# Reshaping a nanobody against a Streptomyces protein

The starting design is a nanobody modelled against a helicase associated domain-containing protein from Streptomyces broussonetiae. All structures and outcomes here come from computation, not experiment.

Target: MAGLARRLRAGQWIADARRHYARERLDGERVQQLEQLGMVWSHRDVAWEEGLTAARGWATENGHLVAPLDAVHRGHKVGIWLKNQRADVRAGTLSAERREQLEDVDPAWCPTWPVAWQRIFRLVRRHLDAGGTLPTVPGQAVDQGEDLRRWVGQQRLGFDTLSVVQQWMCEHVLGIEPAAEEEKPKPRRAHSDRWAMNYDAACQYYEREDTSAYPGDTPNGWSSATPTAGTSRSGT

Starting nanobody: DVQLVESGGGLVQPGGSLRLSCAASESASESDLVAWYRQGPGEQRELVAVIMGKVLNPYADSVKGRFTISRDNAKNMVYLLMSNLRPEDTAVYYCNRDDEEPWGQGTQVTVSS

In silico complex, binder last:
Amino acid sequence: MAGLARRLRAGQWIADARRHYARERLDGERVQQLEQLGMVWSHRDVAWEEGLTAARGWATENGHLVAPLDAVHRGHKVGIWLKNQRADVRAGTLSAERREQLEDVDPAWCPTWPVAWQRIFRLVRRHLDAGGTLPTVPGQAVDQGEDLRRWVGQQRLGFDTLSVVQQWMCEHVLGIEPAAEEEKPKPRRAHSDRWAMNYDAACQYYEREDTSAYPGDTPNGWSSATPTAGTSRSGT
Amino acid sequence: DVQLVESGGGLVQPGGSLRLSCAASESASESDLVAWYRQGPGEQRELVAVIMGKVLNPYADSVKGRFTISRDNAKNMVYLLMSNLRPEDTAVYYCNRDDEEPWGQGTQVTVSS
């Protein structure tokens, strides 16, 4: 009886230590003492701490936790990890404590709308909050690899496909208005298709030909000096 | 299926205050978006305020500076504190998520001297 009761008390004490460790209420000296005894805190707790650490690092560099699926921080696939945590929120299987840890990093970490949409919405808002204006030229405002002008245009042209709240948020928070009818592509794409095809052909033509189309000279300039078969960068 | 129930409406004088409540069932999915809407007599329902998480609380221009949306996660409650009320704020107020059925019955707010 005494030996069994002592073992049960030790088991409960170890379980209590794991709970305190998980809540960050166990000081580092006690943590080291237990680790010297061979304490394993939990494989699931280690995975959580690694993911949360990566999420904090990513948020420090990017300013939010609405990370794209392919987001990586120091080798950790934090984008996928966050997707899994959001799935656990929807399933009711993420503990309140873990939700709070993520909310402490970014209160909007678990977006209501598709991650890709809500992430760029947030980037546009950040641009405006920094004193910028809605971009009107491609490449004028790029943030985290996203051309903000392109996204704004997509929301204007596809405004009717947004939810009622998305539409209101675009208008009220970002100042985005639906595209006027004359701005929308015509139902038939004949002109846009021909322009895109001709533009692509022109791009290919000028990439192959570094000079004017006029024959007569093999240029010794920059582009003619790089025919793949016979030109060398040799120093003389 | 999530049910949102509005309460806290009533009759109030111009310049007065009211706090509306939006209750969700305990088993409801935890949406980080809740929106307040209102519909005046003969008018279309309009958005008034949105809360998304704890940091994004945009308001319609007509209520900005007078209304405050807030959340109490411990009680599964969202509140709309309405201050300095005007007769044009008279409406049935509804809470919903991103605008889908079913709508609640709403709560009537009447601002009259």

Numbering runs sequentially along each chain, without an antibody scheme. The nanobody's Leu47, Val50, Leu56 and Pro58 cover a largely hydrophobic helical surface that includes the target's Phe121, Val165, Trp168 and Met169, while CDR1 meets the target loop around Thr112. Each mutant is compared with the template, the best design so far. Substitutions are always in the nanobody.

## Leu33Thr + Val55Asp

Leu33 in CDR1 rests on the target's Trp113 and Val165; Val55 in CDR2 has no lasting partner. Would this mutant be predicted to hold more firmly?

Yes, and it becomes the template. Thr33 stays against Trp113 and hydrogen-bonds to the target's Thr112, including its backbone, while Asp55 makes no stable contact. A small hydroxyl side chain plausibly suits this polar loop edge, though neither substitution is tested alone.

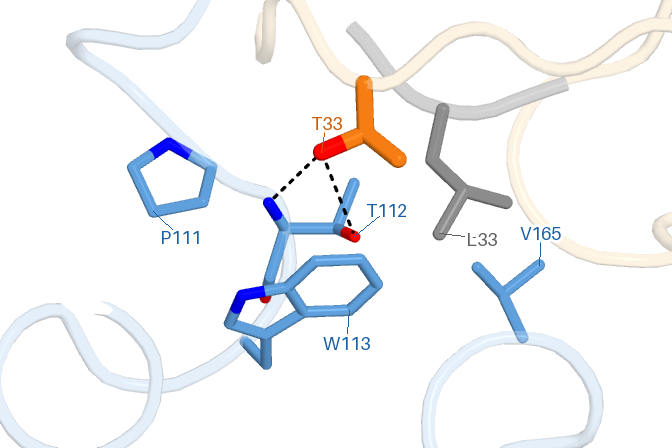
Leu33Thr near the target's Thr112 and Trp113, with the old side chain gray, the new one orange and target residues blue. Throughout, dashed lines are the polar contacts of just the one model drawn; some don't hold up in repeat predictions, and the text doesn't count them.

## Glu30Ser + Gly53Ser

Glu30 grazes the target's Val89, Arg99 and Cys110, and Gly53 skims its loop from Asp106 to Ala108. What happens to predicted binding?

It decreases. Ser30 hydrogen-bonds to the target's Glu103 and Ser53 meets Pro107, but the nanobody shifts and its Asp32 loses a backbone bond to Cys110. The new contacts may not repay that disturbance.

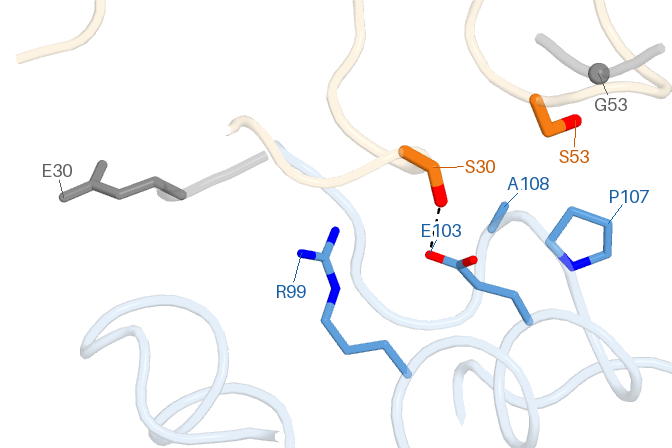
Glu30Ser + Gly53Ser near the target's Glu103 and Pro107, with the old binder overlaid on the new pose.

## Met52Trp + Gly53Ser + Pro58Phe

Gly53 has only glancing contacts, but Met52 lies against the target's Gln118, Phe121 and Met169, and Pro58 against Trp168, Met169 and Val173. Do these substitutions reduce the modelled hold?

Yes, they do. Both aromatic rings reach more target residues, and Ser53 touches Pro107 and Ala108, yet CDR1 loses bonds to the backbone of the target's Cys110 and Thr112. Bulk in CDR2 may unsettle the neighbouring loop.

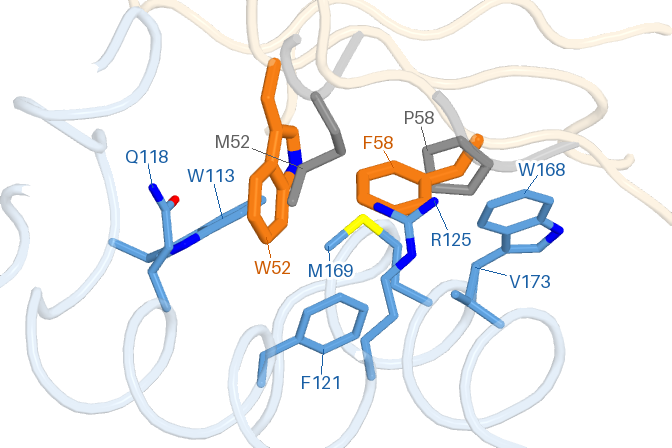
Met52Trp and Pro58Phe near the target's Trp113, Phe121 and Trp168, with the old binder overlaid on the new pose.

## Glu30Ala + Asp99Pro

Glu30 sits loosely by the target's Arg99, and the nanobody's Asp99, in CDR3, leans on the target's Val164. Good idea or bad for predicted binding?

Neither: it holds about steady, and the template stays. Ala30 rests against Arg99 and Pro99 keeps the Val164 contact, suggesting that neither acidic group is essential.

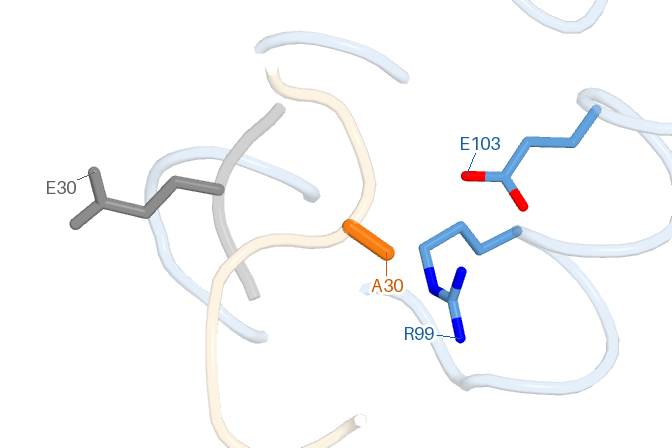
Glu30Ala beside the target's Arg99 and Glu103, with the old binder overlaid on the new pose.

## Tyr59Ala + Asp99Leu

Tyr59 only brushes the target's Trp168, while Asp99 touches Val164. How does this mutant compare with the template?

It is predicted to bind comparably and is not kept. Ala59 still brushes Trp168, and Leu99 meets Val164. That contact appears indifferent to whether the side chain is charged or hydrophobic.

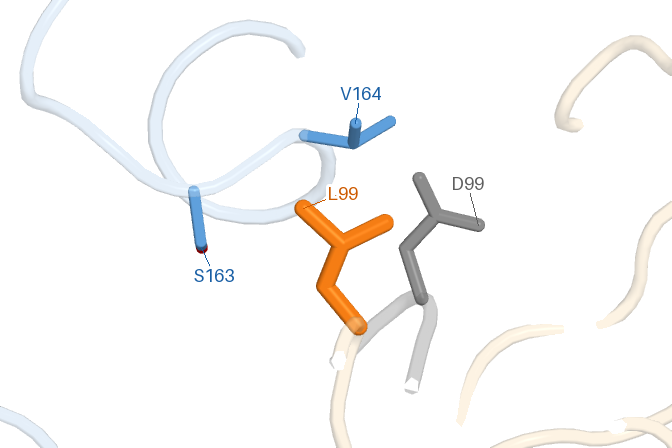
Asp99Leu beside the target's Ser163 and Val164.

## Met52Thr + Gly53Phe + Lys54Phe

Met52 nestles against the target's Gln118, Phe121 and Met169, Gly53 skirts Pro107, and Lys54 touches Pro107 and bonds to the backbone of Asp104. What is the expected outcome?

Binding is likely to be severely impaired. The pose moves, Thr52 scarcely reaches Met169, and both phenylalanines find other partners, including the target's Val66. CDR1 also loses backbone bonds. Shortening one side chain while adding two rings probably spoils the loop's fit.

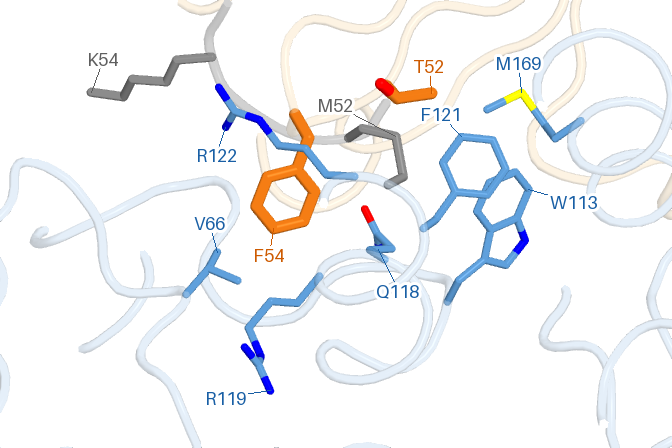
Met52Thr and Lys54Phe near the target's Val66, Gln118, Arg122 and Met169.

## Ser31Gly + Asp98Arg

Ser31 touches the target's Thr112 and bonds through its backbone to Arg99. Asp98 hydrogen-bonds to the target's Ser163 and the backbone of Val165. Would these substitutions give a firmer predicted grip?

Yes, and this mutant is the new template. Gly31 makes backbone hydrogen bonds with the target's Glu103, Trp109 and Cys110, while Arg98 lies against Thr112. Glycine's small size and flexibility may let the chains approach closely enough to offset the bonds lost at position 98 and elsewhere, though the credit cannot be divided.

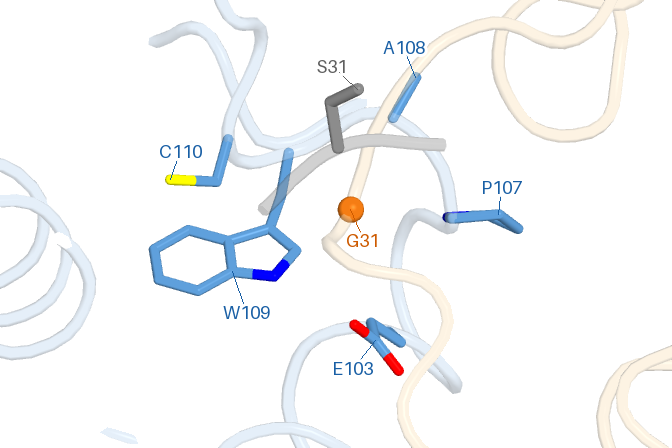
Ser31Gly near the target's Glu103, Trp109 and Cys110, with the old binder overlaid on the new pose.

## Ser27Glu + Ala35Pro + Leu56Ala

Ser27 has no regular partner, Ala35 grazes the target's Val165, and Leu56 covers Phe121 and Met169. Where does predicted binding go?

It falls sharply, and the nanobody can no longer be placed reliably. There are no contacts to explain why, but proline could distort the strand at position 35, and alanine offers less hydrophobic surface than leucine.

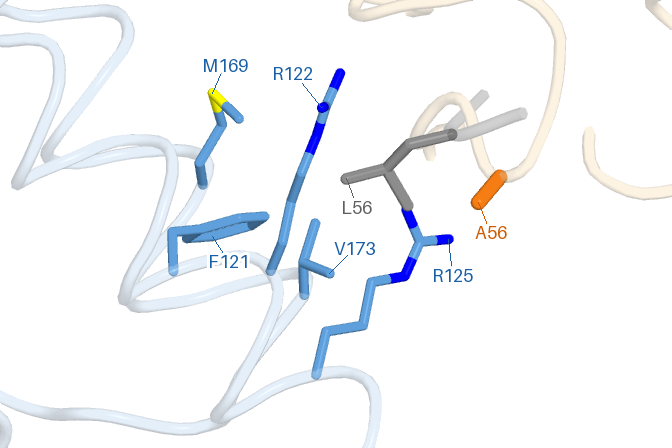
Leu56Ala near the target's Phe121, Arg125 and Met169.

## Asp32Gly + Thr33Leu + Gly53Glu

Asp32 touches the target's Pro111 and bonds to Thr112 and the backbone of Pro107. Thr33 rests on Trp113, and Gly53 skims Ala108 and Arg122. Is the computed hold weakened?

Yes, it is. Gly32 bonds to the target's Cys110 backbone, Leu33 spreads across Ala108, Pro111 and Trp113, and Glu53 forms a salt bridge with Arg125. However, the pose shifts, and the nanobody's Gly31 loses its Cys110 bond. Giving up Asp32's anchorage may contribute.

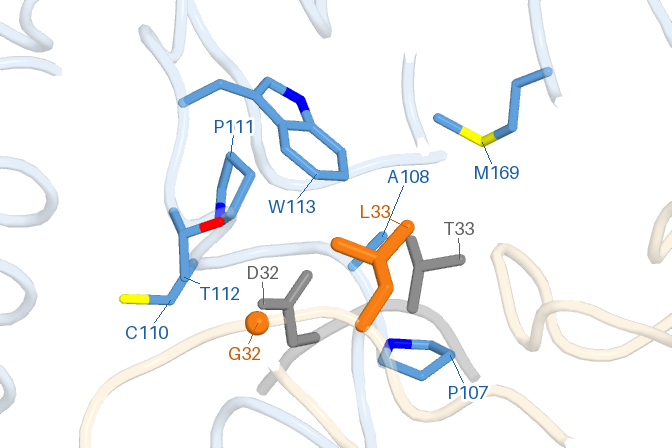
Asp32Gly and Thr33Leu near the target's Cys110, Pro111, Thr112 and Trp113.

## Ser29Phe + Leu56Ile + Arg98His

Ser29 hardly reaches the target's Glu103, Leu56 lies on Phe121 and Met169, and Arg98 leans on Thr112. Does this combination help or hurt in the prediction?

It helps, and the mutant takes over as template. His98 hydrogen-bonds to Thr112 and fits against Trp113 and Val165, while Ile56 lies along the target's Arg122 and Arg125. Phe29 remains marginal. A compact ring that can hydrogen-bond seems suited to this partly polar spot, although its effect is not isolated.

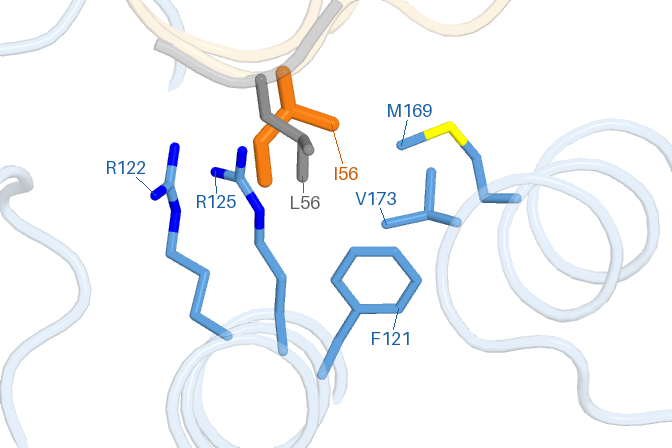
Leu56Ile near the target's Phe121, Arg122, Arg125 and Met169.

## Ser27Tyr + Gly53Val

Ser27 brushes the target's Arg99, and Gly53 passes lightly over Asp106 to Ala108 and Arg122. How does the mutant measure up to the template?

It is predicted to bind far worse. Tyr27 finds no lasting partner, Val53 presses on Ala108, and the nanobody's Glu30 and Gly31 lose their backbone bonds to Glu103. A side chain at position 53 may push the target loop and CDR1 apart, consistent with the earlier serine, phenylalanine and glutamate mutants.

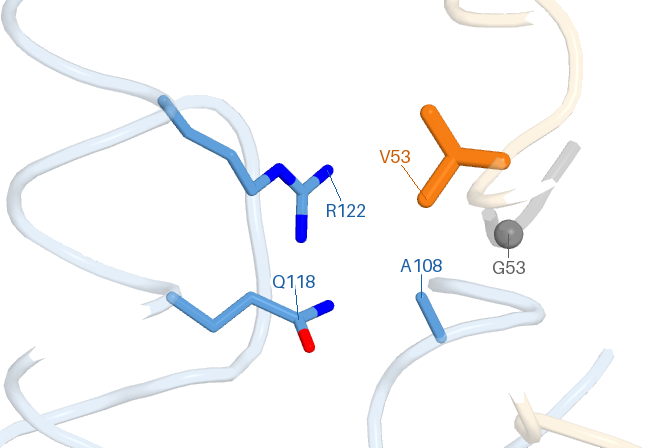
Gly53Val near the target's Ala108, Gln118 and Arg122.

## Gly31His + Met52Ser + Ile56Thr

Gly31 bonds to the target's Glu103, Trp109 and Cys110. Met52 contacts Gln118, Phe121 and Met169, and Ile56 flanks Arg122 and Arg125. What should be expected of binding?

A large loss is predicted, with no trustworthy pose to inspect. Histidine may crowd the close backbone approach, while serine and threonine remove hydrophobic surface. Any of the three could be responsible.

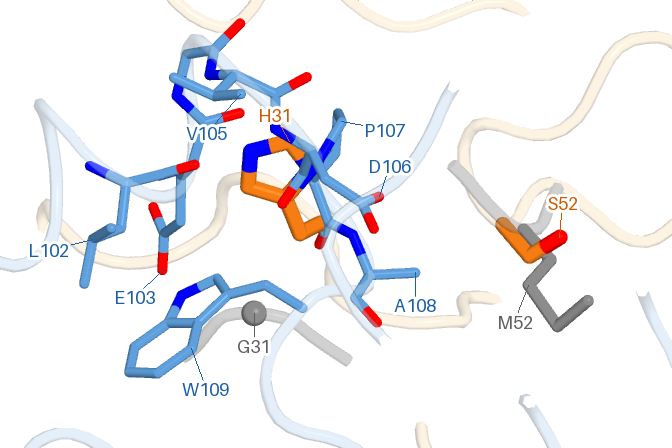
Gly31His and Met52Ser, with target residues Leu102 to Trp109 drawn and the mutant overlaid on the earlier pose.

## Val50Tyr + Tyr59Asn

Val50 sits on the target's Val165, Trp168 and Met169, and Tyr59 grazes Trp168 and His172. Would the modelled hold be firmer with these substitutions?

No, it is much weaker. Tyr50 keeps valine's partners and adds Trp113, and Asn59 stays peripheral, but Gly31 loses its bonds to the target's Trp109 and Cys110. Since an earlier mutant tolerated alanine at position 59, the tyrosine's bulk is the likelier cause.

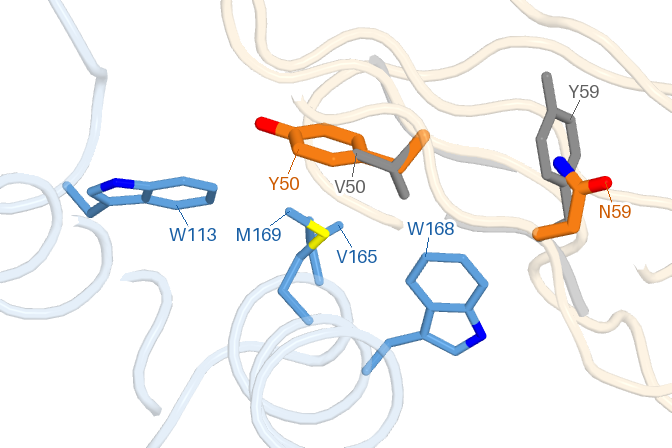
Val50Tyr + Tyr59Asn near the target's Trp113, Val165, Trp168 and Met169.

## Ser27Glu + Ile56Asp

Ser27 lies at the fringe of the target's Arg99, and Ile56 runs alongside Arg122 and Arg125. What becomes of predicted binding?

It drops steeply, even though Glu27 forms a salt bridge with Arg99 and Asp56 forms one with Arg125. Asp56 also comes close to the target's Asp129, and the nanobody's Glu30 and Asp32 lose backbone bonds. Charge repulsion and lost hydrophobic packing may outweigh the salt bridges.

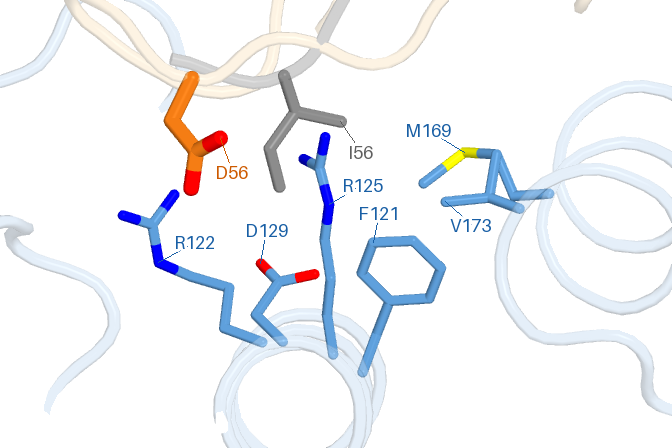
Ile56Asp near the target's Arg122, Arg125 and Asp129.

## What the target wants

The best design is the template reached with Ser29Phe + Leu56Ile + Arg98His. It differs from the start by Ser29Phe + Ser31Gly + Leu33Thr + Val55Asp + Leu56Ile + Asp98His and is predicted to bind far better, with a confidently modelled interface.

Final nanobody: DVQLVESGGGLVQPGGSLRLSCAASESAFEGDTVAWYRQGPGEQRELVAVIMGKDINPYADSVKGRFTISRDNAKNMVYLLMSNLRPEDTAVYYCNRHDEEPWGQGTQVTVSS

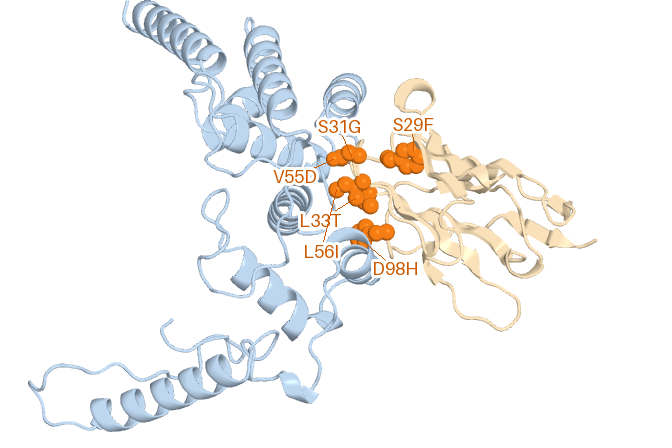
The final complex, with the target pale blue, the binder pale orange and side chains that differ from the start as orange spheres.

The predictions favor a CDR1 held close to the target from Glu103 to Trp113: glycine at 31 for backbone bonding, aspartate at 32 to bond with Thr112, and threonine at 33 against Trp113. Histidine at 98 adds another bond to Thr112.

On the target's helices, they favor moderately sized hydrophobic side chains, as in the nanobody's Leu47, Val50, Met52, Ile56 and Pro58. The nanobody's Lys54 meets the target's Asp104 and Pro107, and its Asp55, initially unpaired, ends up forming salt bridges with Arg122 and Arg125. Positions 59 and 99 appear more forgiving.

Although these substitutions were all tested in combination, the predictions argue against any side chain at 53, aromatic bulk at 50, replacing Met52, and small or polar residues at 56. Extra contacts and salt bridges repeatedly fail to compensate when CDR1 loses its backbone bonds to the target.